The target is a rubrerythrin diiron-binding domain-containing protein from Bacillota, possibly a single domain of it.

Target sequence: MSVKWNGTKLVKLIADNEIKVAELYRTMAKEVNKGIGVQFFENLAKDEERHNMIYAALLGKVPDVGDVELDEDDAKYLDLLIDNNFLNDSEAVIAKARALFDKSQVFDIAERVETDSVMFVTELARVYPDLAKGDLATILKEEKKHLRTILEKKTDRSIFRIGM

The site is mostly helical, with a hydrophobic patch bordered by charged side chains. The binder is a helical minibinder of 81 residues.

Starting design: GEAERLDLRFQRIDIVRFMMLTLVYMRPLLQDPDMAELYKEILAYIRELLADPGISVAAAAARVKAKKERYDRLMDEIEAR

Predicted complex (target, then binder):
């Protein structure tokens, strides 16, 4: 069964999330409070701020990305992705990062955030392949690099995380 | 308290995210009828979990494990073809 679906709210969600992610990473930089760790998270924050500017420019040029025809189950999946975004309550996530007794656990939070970022951009590029050229392809590559780098800094994975 | 509620909420989100990533991996395999059926079942369970905060983390994790085992069996069958 085919339905109409509009991904403008997904683009806006991703753009808003980039600012929340940047704030989260600057918080993590403060919490780890060691030279290399500070610069690591501050550099990630800068990347996410640059991604936000790219999405803002996109929305300025294309404020409505247009309806697409999707299988009904695919549209339901995308709506769930939007509704179950880890940063829907970004204040709670930031509060969690500040409250961690073992500050190395900020990498668990970072993994969750970067996994969402890869999922969102992957789905946006799949549904709107014309938007995927250029800037979105670059952002996806950078989000995958962020995830790889976070995984390299961790020593263990939970059974609920996808190994790649 | 509030800290414990936040932890449980994050654990439920992790379970949902794992299921959603599984759906992404299943997408190119939906021509197989058994994989398409599992896809719909996982979608339905995600909706059930989000609608009912009374479902425990342990119950949700057990259900996800069962779905993952079925996915693995279907993958083995497809790879054997």
């Amino acid at each position: 069964m085919s339905v109409k679906w509009n991904g403008t709210k997904l683009v806006k969600l991703i753009a808003d999330n980039e600012i929340k992610v940047a704030e989260l990473y600057r918080t993590m930089a403060k919490e780890v409070n060691k030279g290399i760790g500070v610069q690591f998270f501050e550099n990630l924050a800068k990347d996410e701020e640059r991604h936000n500017m790219i999405y803002a420019a996109l929305l300025g040029k294309v404020p409505d990305v247009g309806d697409v025809e999707l299988d009904e189950d695919d549209a339901k999946y995308l709506d769930l992705l939007i509704d179950n975004n880890f940063l829907n309550d970004s204040e709670a996530v930031i509060a969690k990062a500040r409250a961690l007794f073992d500050k190395s656990q900020v990498f668990d939070i970072a993994e969750r955030v970067e996994t969402d970022s890869v999922m969102f951009v992957t789905e946006l590029a799949r549904v709107y392949p014309d938007l995927a050229k250029g800037d979105l392809a670059t952002i996806l590559k950078e989000e995958k690099k962020h995830l790889r780098t976070i995984l390299e800094k961790k020593t263990d994975r939970s059974i609920f995380r996808i190994g790649m | 308290g509030e800290a414990e509620r936040l932890d449980l909420r994050f654990q439920r989100i992790d379970i949902v995210r794992f299921m959603m990533l599984t759906l992404v991996y299943m997408r190119p395999l939906l021509q197989d009828p058994d994989m398409a059926e599992l896809y719909k079942e996982i979608l339905a369970y995600i909706r059930e979990l989000l609608a009912d905060p009374g479902i425990s983390v342990a119950a949700a994790a057990a259900r996800v494990k069962a779905k993952k085992e079925r996915y693995d069996r279907l993958m083995d069958e497809i790879e054997a073809r």

At the start, binder helices 1 and 2 cover the target's Tyr77, Leu80, Leu81, Phe86 and Val93. Around this patch they form salt bridges with target Asp73, Asp89, Lys96, Arg112, Asp116 and Glu123. All structures and binding outcomes described here are computed predictions, and none comes from an assay.

## Trial 1: Position 25

Changing binder tyrosine 25 to phenylalanine decreases predicted affinity. Tyr25, on helix 1, has no stable contact with the target, yet removing its hydroxyl leaves the binder without a reliably modelled pose. The contacts do not explain the loss.

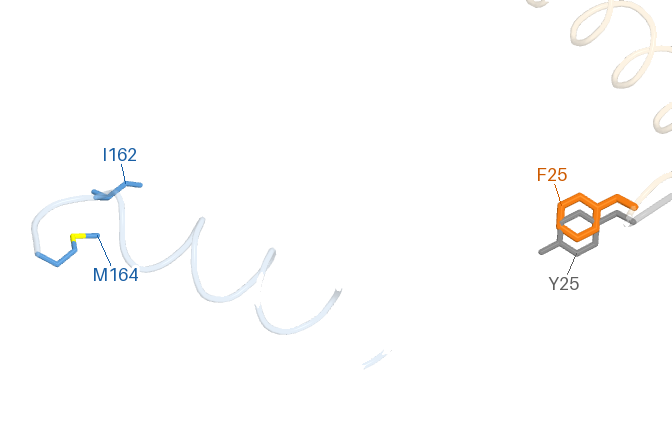
Tyrosine 25 to phenylalanine, with the old side chain in gray, the new one in orange, and target Ile162 and Met164 in blue. Only one of the repeated predictions is pictured each time, with dashes for its possible hydrogen bonds; the text goes by what most predictions agree on, which may be fewer bonds.

## Trial 2: Position 61

The substitution of alanine 61 to lysine ranks worse than the starting design. Ala61 sits on helix 3 and makes no consistent target contact, and the variant cannot be placed on the target with confidence. A long, charged side chain might disturb the binder's own fold, but the interface offers no explanation.

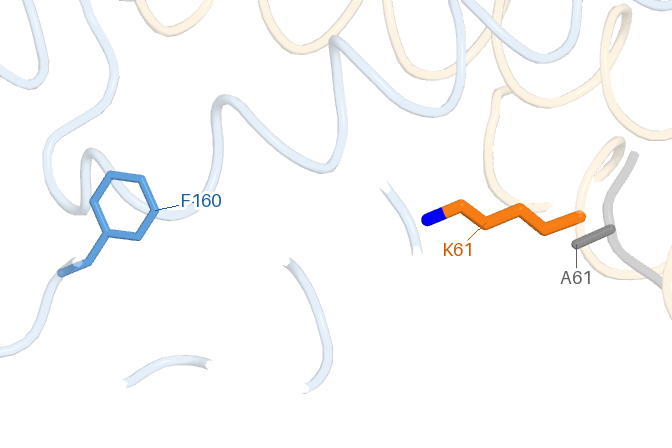
Alanine 61 to lysine, shown with target Phe160.

## Trial 3: Position 23

Changing leucine 23 to alanine is predicted to diminish binding. Leu23, on helix 1, rests against target Tyr77, whereas the alanine variant has no dependable pose. A methyl group is probably too short to cover the aromatic ring as leucine does.

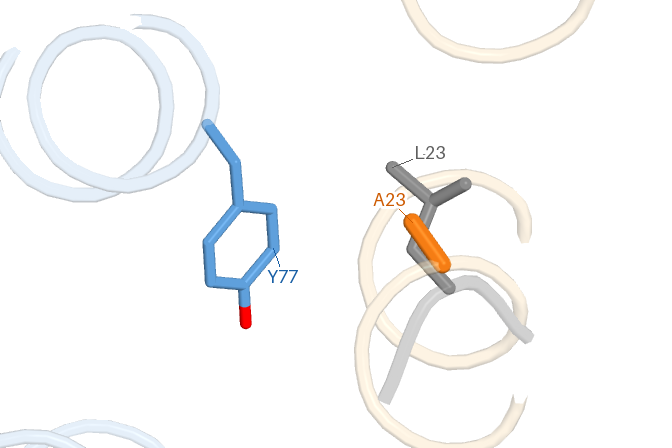
Leucine 23 to alanine beside target Tyr77, with the variant laid onto the earlier design's pose.

## Trial 4: Position 40

With lysine 40 changed to arginine, predicted affinity increases greatly. Lys40, on helix 2, forms a salt bridge with target Asp73, while Arg40 packs against that residue instead. Helix 1 also gains contacts: a backbone hydrogen bond links Ile13 to target Asn84, and Arg17 meets target Thr115.

Arginine keeps the positive charge but spreads it over a broad, flat group. The benefit may come from a better seating of the whole binder as much as from the local contact. This variant becomes the current lead.

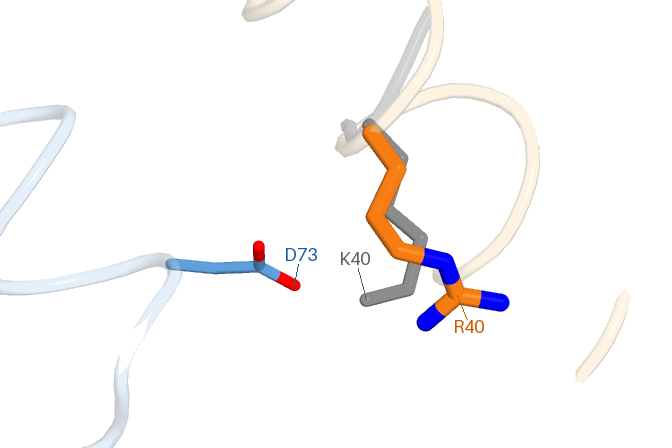
Lysine 40 to arginine, shown with target Asp73.

## Trial 5: Position 43

Changing leucine 43 to phenylalanine gives a far poorer predicted binder than the current lead. Leu43, on helix 2, fits against target Asp73 and Tyr77, and with phenylalanine no convincing bound arrangement emerges. Both side chains are hydrophobic, so the likely problem is that a larger, rigid ring does not fit the space.

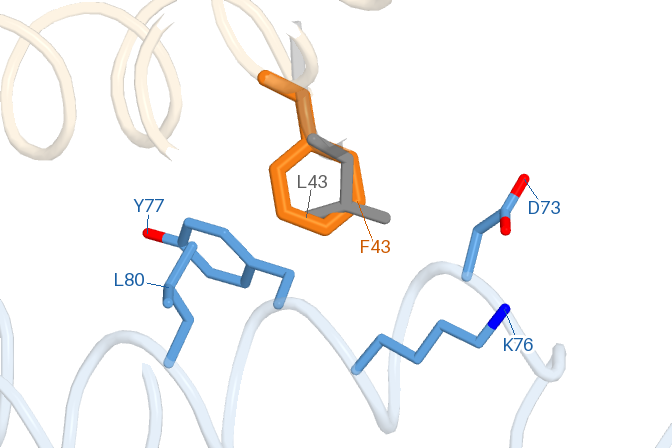
Leucine 43 to phenylalanine, with target Asp73, Lys76, Tyr77 and Leu80.

## Trial 6: Position 17

The substitution of arginine 17 to tryptophan ranks far worse. From helix 1, Arg17 forms a salt bridge with target Asp116 and packs against target Arg112 and Thr115. It also hydrogen bonds to the Arg112 backbone, despite their like charges.

Tryptophan keeps the packing but loses that backbone bond and offers Asp116 only a hydrogen bond. Elsewhere, binder Phe10 gains contact with target Ala92, while binder Ile13 loses its bond to target Asn84. This suggests that bulk cannot replace arginine's charge and flexible reach.

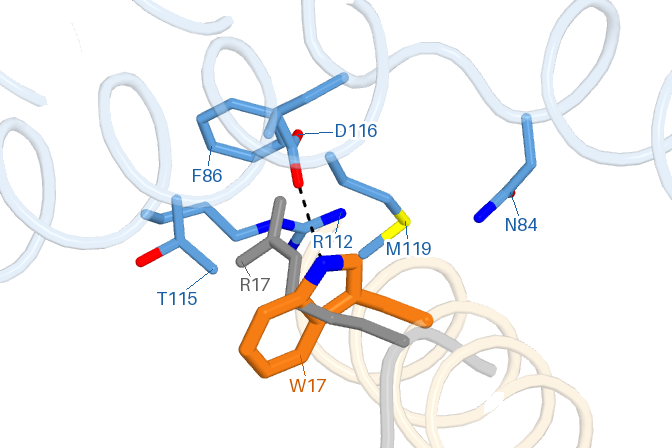
Arginine 17 to tryptophan, among target residues including Arg112, Thr115 and Asp116.

## Trial 7: Position 6

Predicted affinity decreases sharply on changing leucine 6 to glutamine. Leu6, early in helix 1, lies against target Ala92, and the variant's placement is uncertain. A polar amide is plausibly a poor partner for this small nonpolar surface.

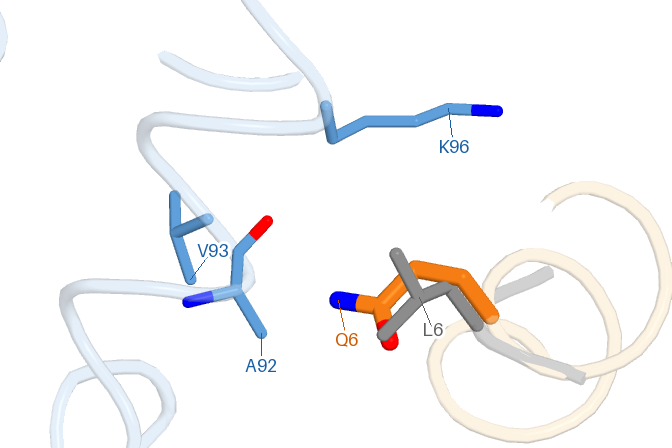
Leucine 6 to glutamine, overlaid on the earlier design's pose, with target Ala92, Val93 and Lys96.

## Trial 8: Position 40

Changing arginine 40 to asparagine is predicted to diminish binding greatly. Arg40 reaches from helix 2 to target Asp73, while the asparagine variant yields no trustworthy pose. Unlike lysine and arginine, asparagine is short and neutral, and it is also less suited to a helix. Any of these differences could contribute.

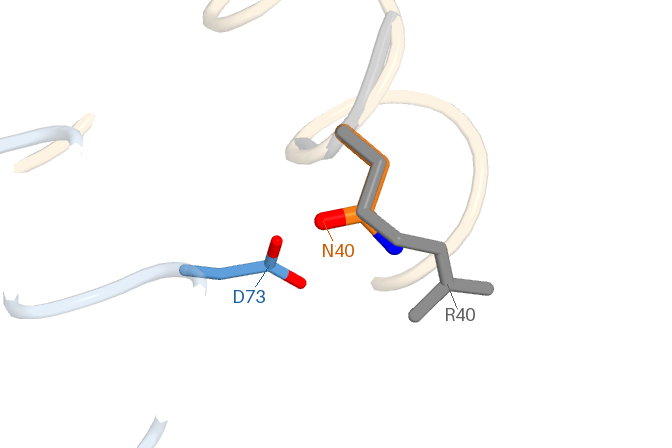
Arginine 40 to asparagine, overlaid on the earlier design's pose, with target Asp73.

## Trial 9: Position 27

A change of arginine 27 to glycine makes a much poorer predicted binder. Arg27, on helix 1, forms a salt bridge with target Glu123 and lies against the like-charged target Arg126. With glycine, the complex cannot be modelled confidently. Losing the side chain removes the means to make either contact, and glycine may also loosen the helix.

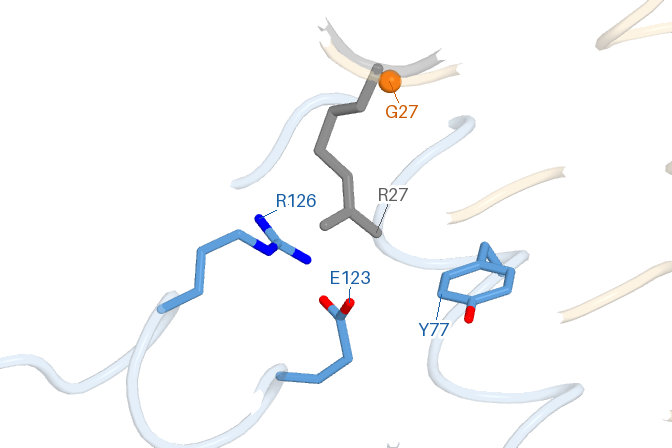
Arginine 27 to glycine, with target Tyr77, Glu123 and Arg126.

## Trial 10: Positions 21 and 50

Two substitutions together, leucine 21 to lysine and leucine 50 to arginine, are predicted to boost binding. On helix 1, Leu21 has no lasting target contact, and Lys21 only grazes target Met119. On helix 2, Leu50 touches target Leu80, whereas Arg50 engages target Asp83 through packing, a salt bridge and a hydrogen bond to its backbone. Binder Ile13 loses its backbone hydrogen bond to target Asn84.

Pairing with the acidic edge of the patch is a plausible source of the gain, but neither substitution is tested alone, so the credit cannot be assigned. Both are carried into the current lead.

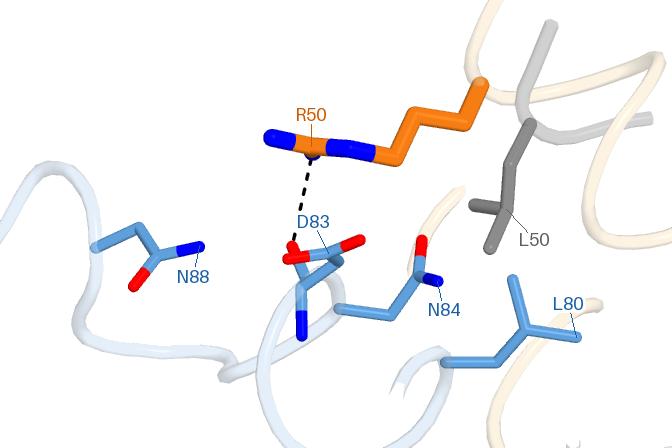
Leucine 50 to arginine, with target Leu80, Asp83, Asn84 and Asn88.

## Trial 11: Position 6

With leucine 6 changed to glutamate, the design ranks far worse. Leucine's contact with target Ala92 disappears, and glutamate finds no steady partner. Binder Arg47 gains packing against target Leu80, which does not make up the difference. Together with the glutamine variant, this points to a preference for a nonpolar side chain here.

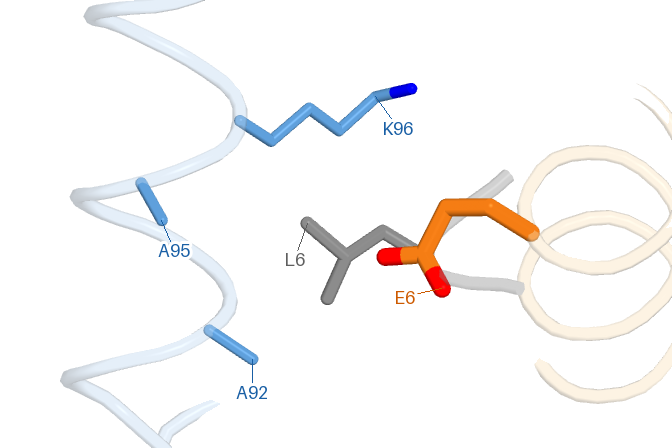
Leucine 6 to glutamate, with target Ala92, Ala95 and Lys96.

## Trial 12: Position 46

Changing isoleucine 46 to alanine greatly increases predicted affinity. Ile46, on helix 2, presses against target Leu80, which alanine only brushes. On helix 1, Val16 now reaches Leu80, Arg17 meets target Met119, and Ile13 regains its backbone hydrogen bond to target Asn84. Binder Tyr39 and Arg40 both stop packing against target Asp73.

The smaller side chain may let helix 1 settle closer to the target, so a residue that makes a contact can still hinder the overall fit. Ala46 joins the current lead.

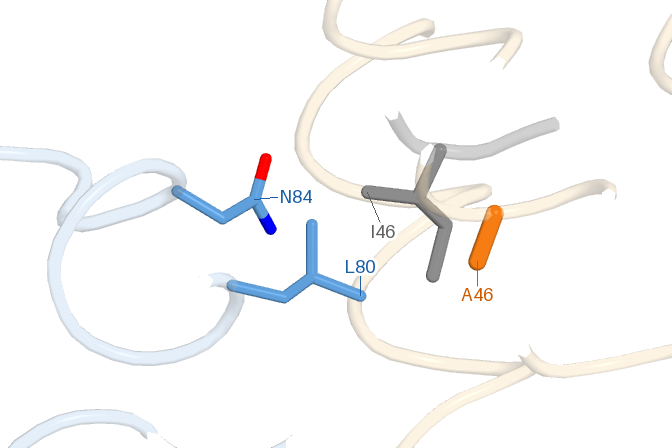
Isoleucine 46 to alanine, with target Leu80 and Asn84.

## Trial 13: Position 39

The substitution of tyrosine 39 to glutamine yields a poorer predicted binder. Tyr39, on helix 2, lightly touches target Asp73 and Tyr77, and glutamine keeps only the faint Asp73 contact. Binder Arg17 loses its packing with target Thr115 and Met119, and binder Met20 loses a backbone hydrogen bond to Tyr77, although binder Phe10 gains contact with target Ala92. The ring may help position the binder despite making little direct contact.

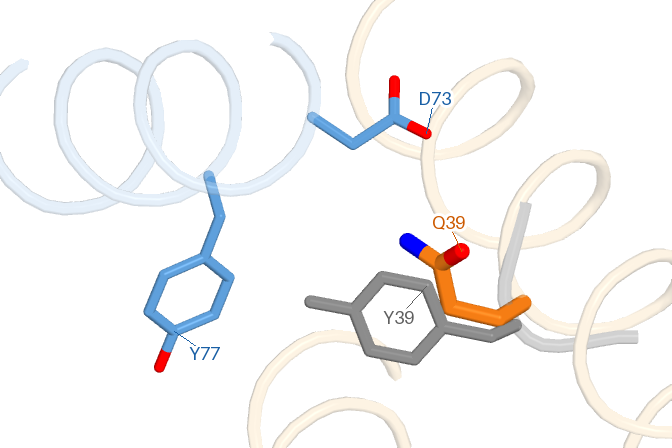
Tyrosine 39 to glutamine, with target Asp73 and Tyr77.

## Trial 14: Position 13

Changing isoleucine 13 to valine leaves predicted affinity about the same. At this helix 1 position, both residues pack against target Phe86 and keep the backbone hydrogen bond to target Asn84. Isoleucine's extra carbon appears to add little. The current lead keeps Ile13.

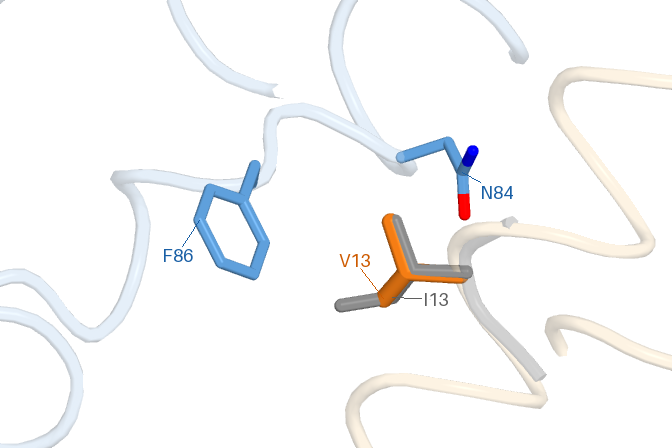
Isoleucine 13 to valine, with target Asn84 and Phe86.

## Trial 15: Position 13

The substitution of isoleucine 13 to threonine ranks about level with the current lead. Threonine preserves the contacts with target Asn84 and Phe86, and binder Phe10 adds packing against target Arg112. Isoleucine, valine and threonine all branch at the beta carbon, so shape may matter more here than polarity. The substitution is not carried forward.

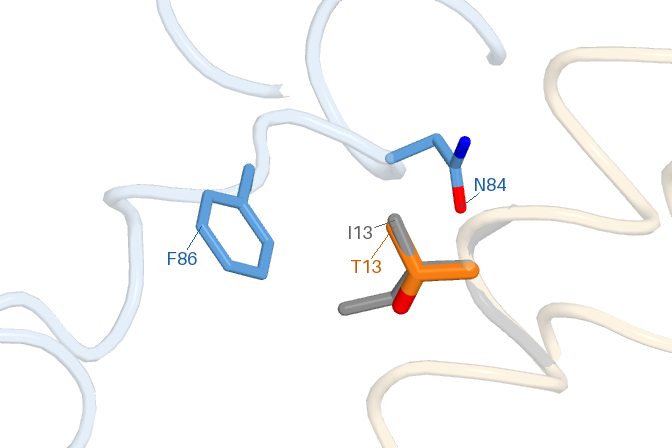
Isoleucine 13 to threonine, with target Asn84 and Phe86.

## The final design and what the target favors

The best design overall comes from trial 12 and ranks far better than the start. It carries leucine 21 to lysine, lysine 40 to arginine, isoleucine 46 to alanine and leucine 50 to arginine.

Final sequence: GEAERLDLRFQRIDIVRFMMKTLVYMRPLLQDPDMAELYREILAYARELRADPGISVAAAAARVKAKKERYDRLMDEIEAR

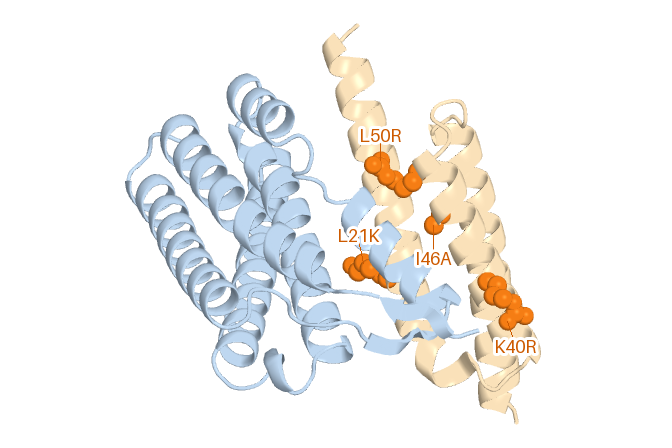
The final complex, with the target in pale blue, the binder in pale orange, and side chains that differ from the start as orange spheres.

The predictions favor a nonpolar center, with binder Val16, Met20, Leu23 and Leu43 covering the patch around target Tyr77, Leu80 and Leu81. Binder Leu6, Phe10 and Ile13 extend this surface toward target Phe86, Val93 and Lys96, and position 13 accepts valine or threonine about equally well.

Around the center, they favor complementary charges: binder Arg17 with target Asp116, Arg27 with target Asp74 and Glu123, and Arg50, tested only alongside Lys21, with target Asp83. Binder Asp7, Arg9 and Asp14 pair with target Lys96, Asp89 and Arg112 respectively, though no trial varies them. On helix 2, the predictions prefer a small residue at 46, tyrosine at 39 and arginine at 40, even though these make little direct contact in the final model.

The changes to avoid, on these predictions, are polar residues at 6, large aromatic rings at 17 or 43, and shortened side chains at 23, 27 or 40. Phenylalanine at 25 and lysine at 61 are also disfavored, although the residues they replace have no steady contact with the target.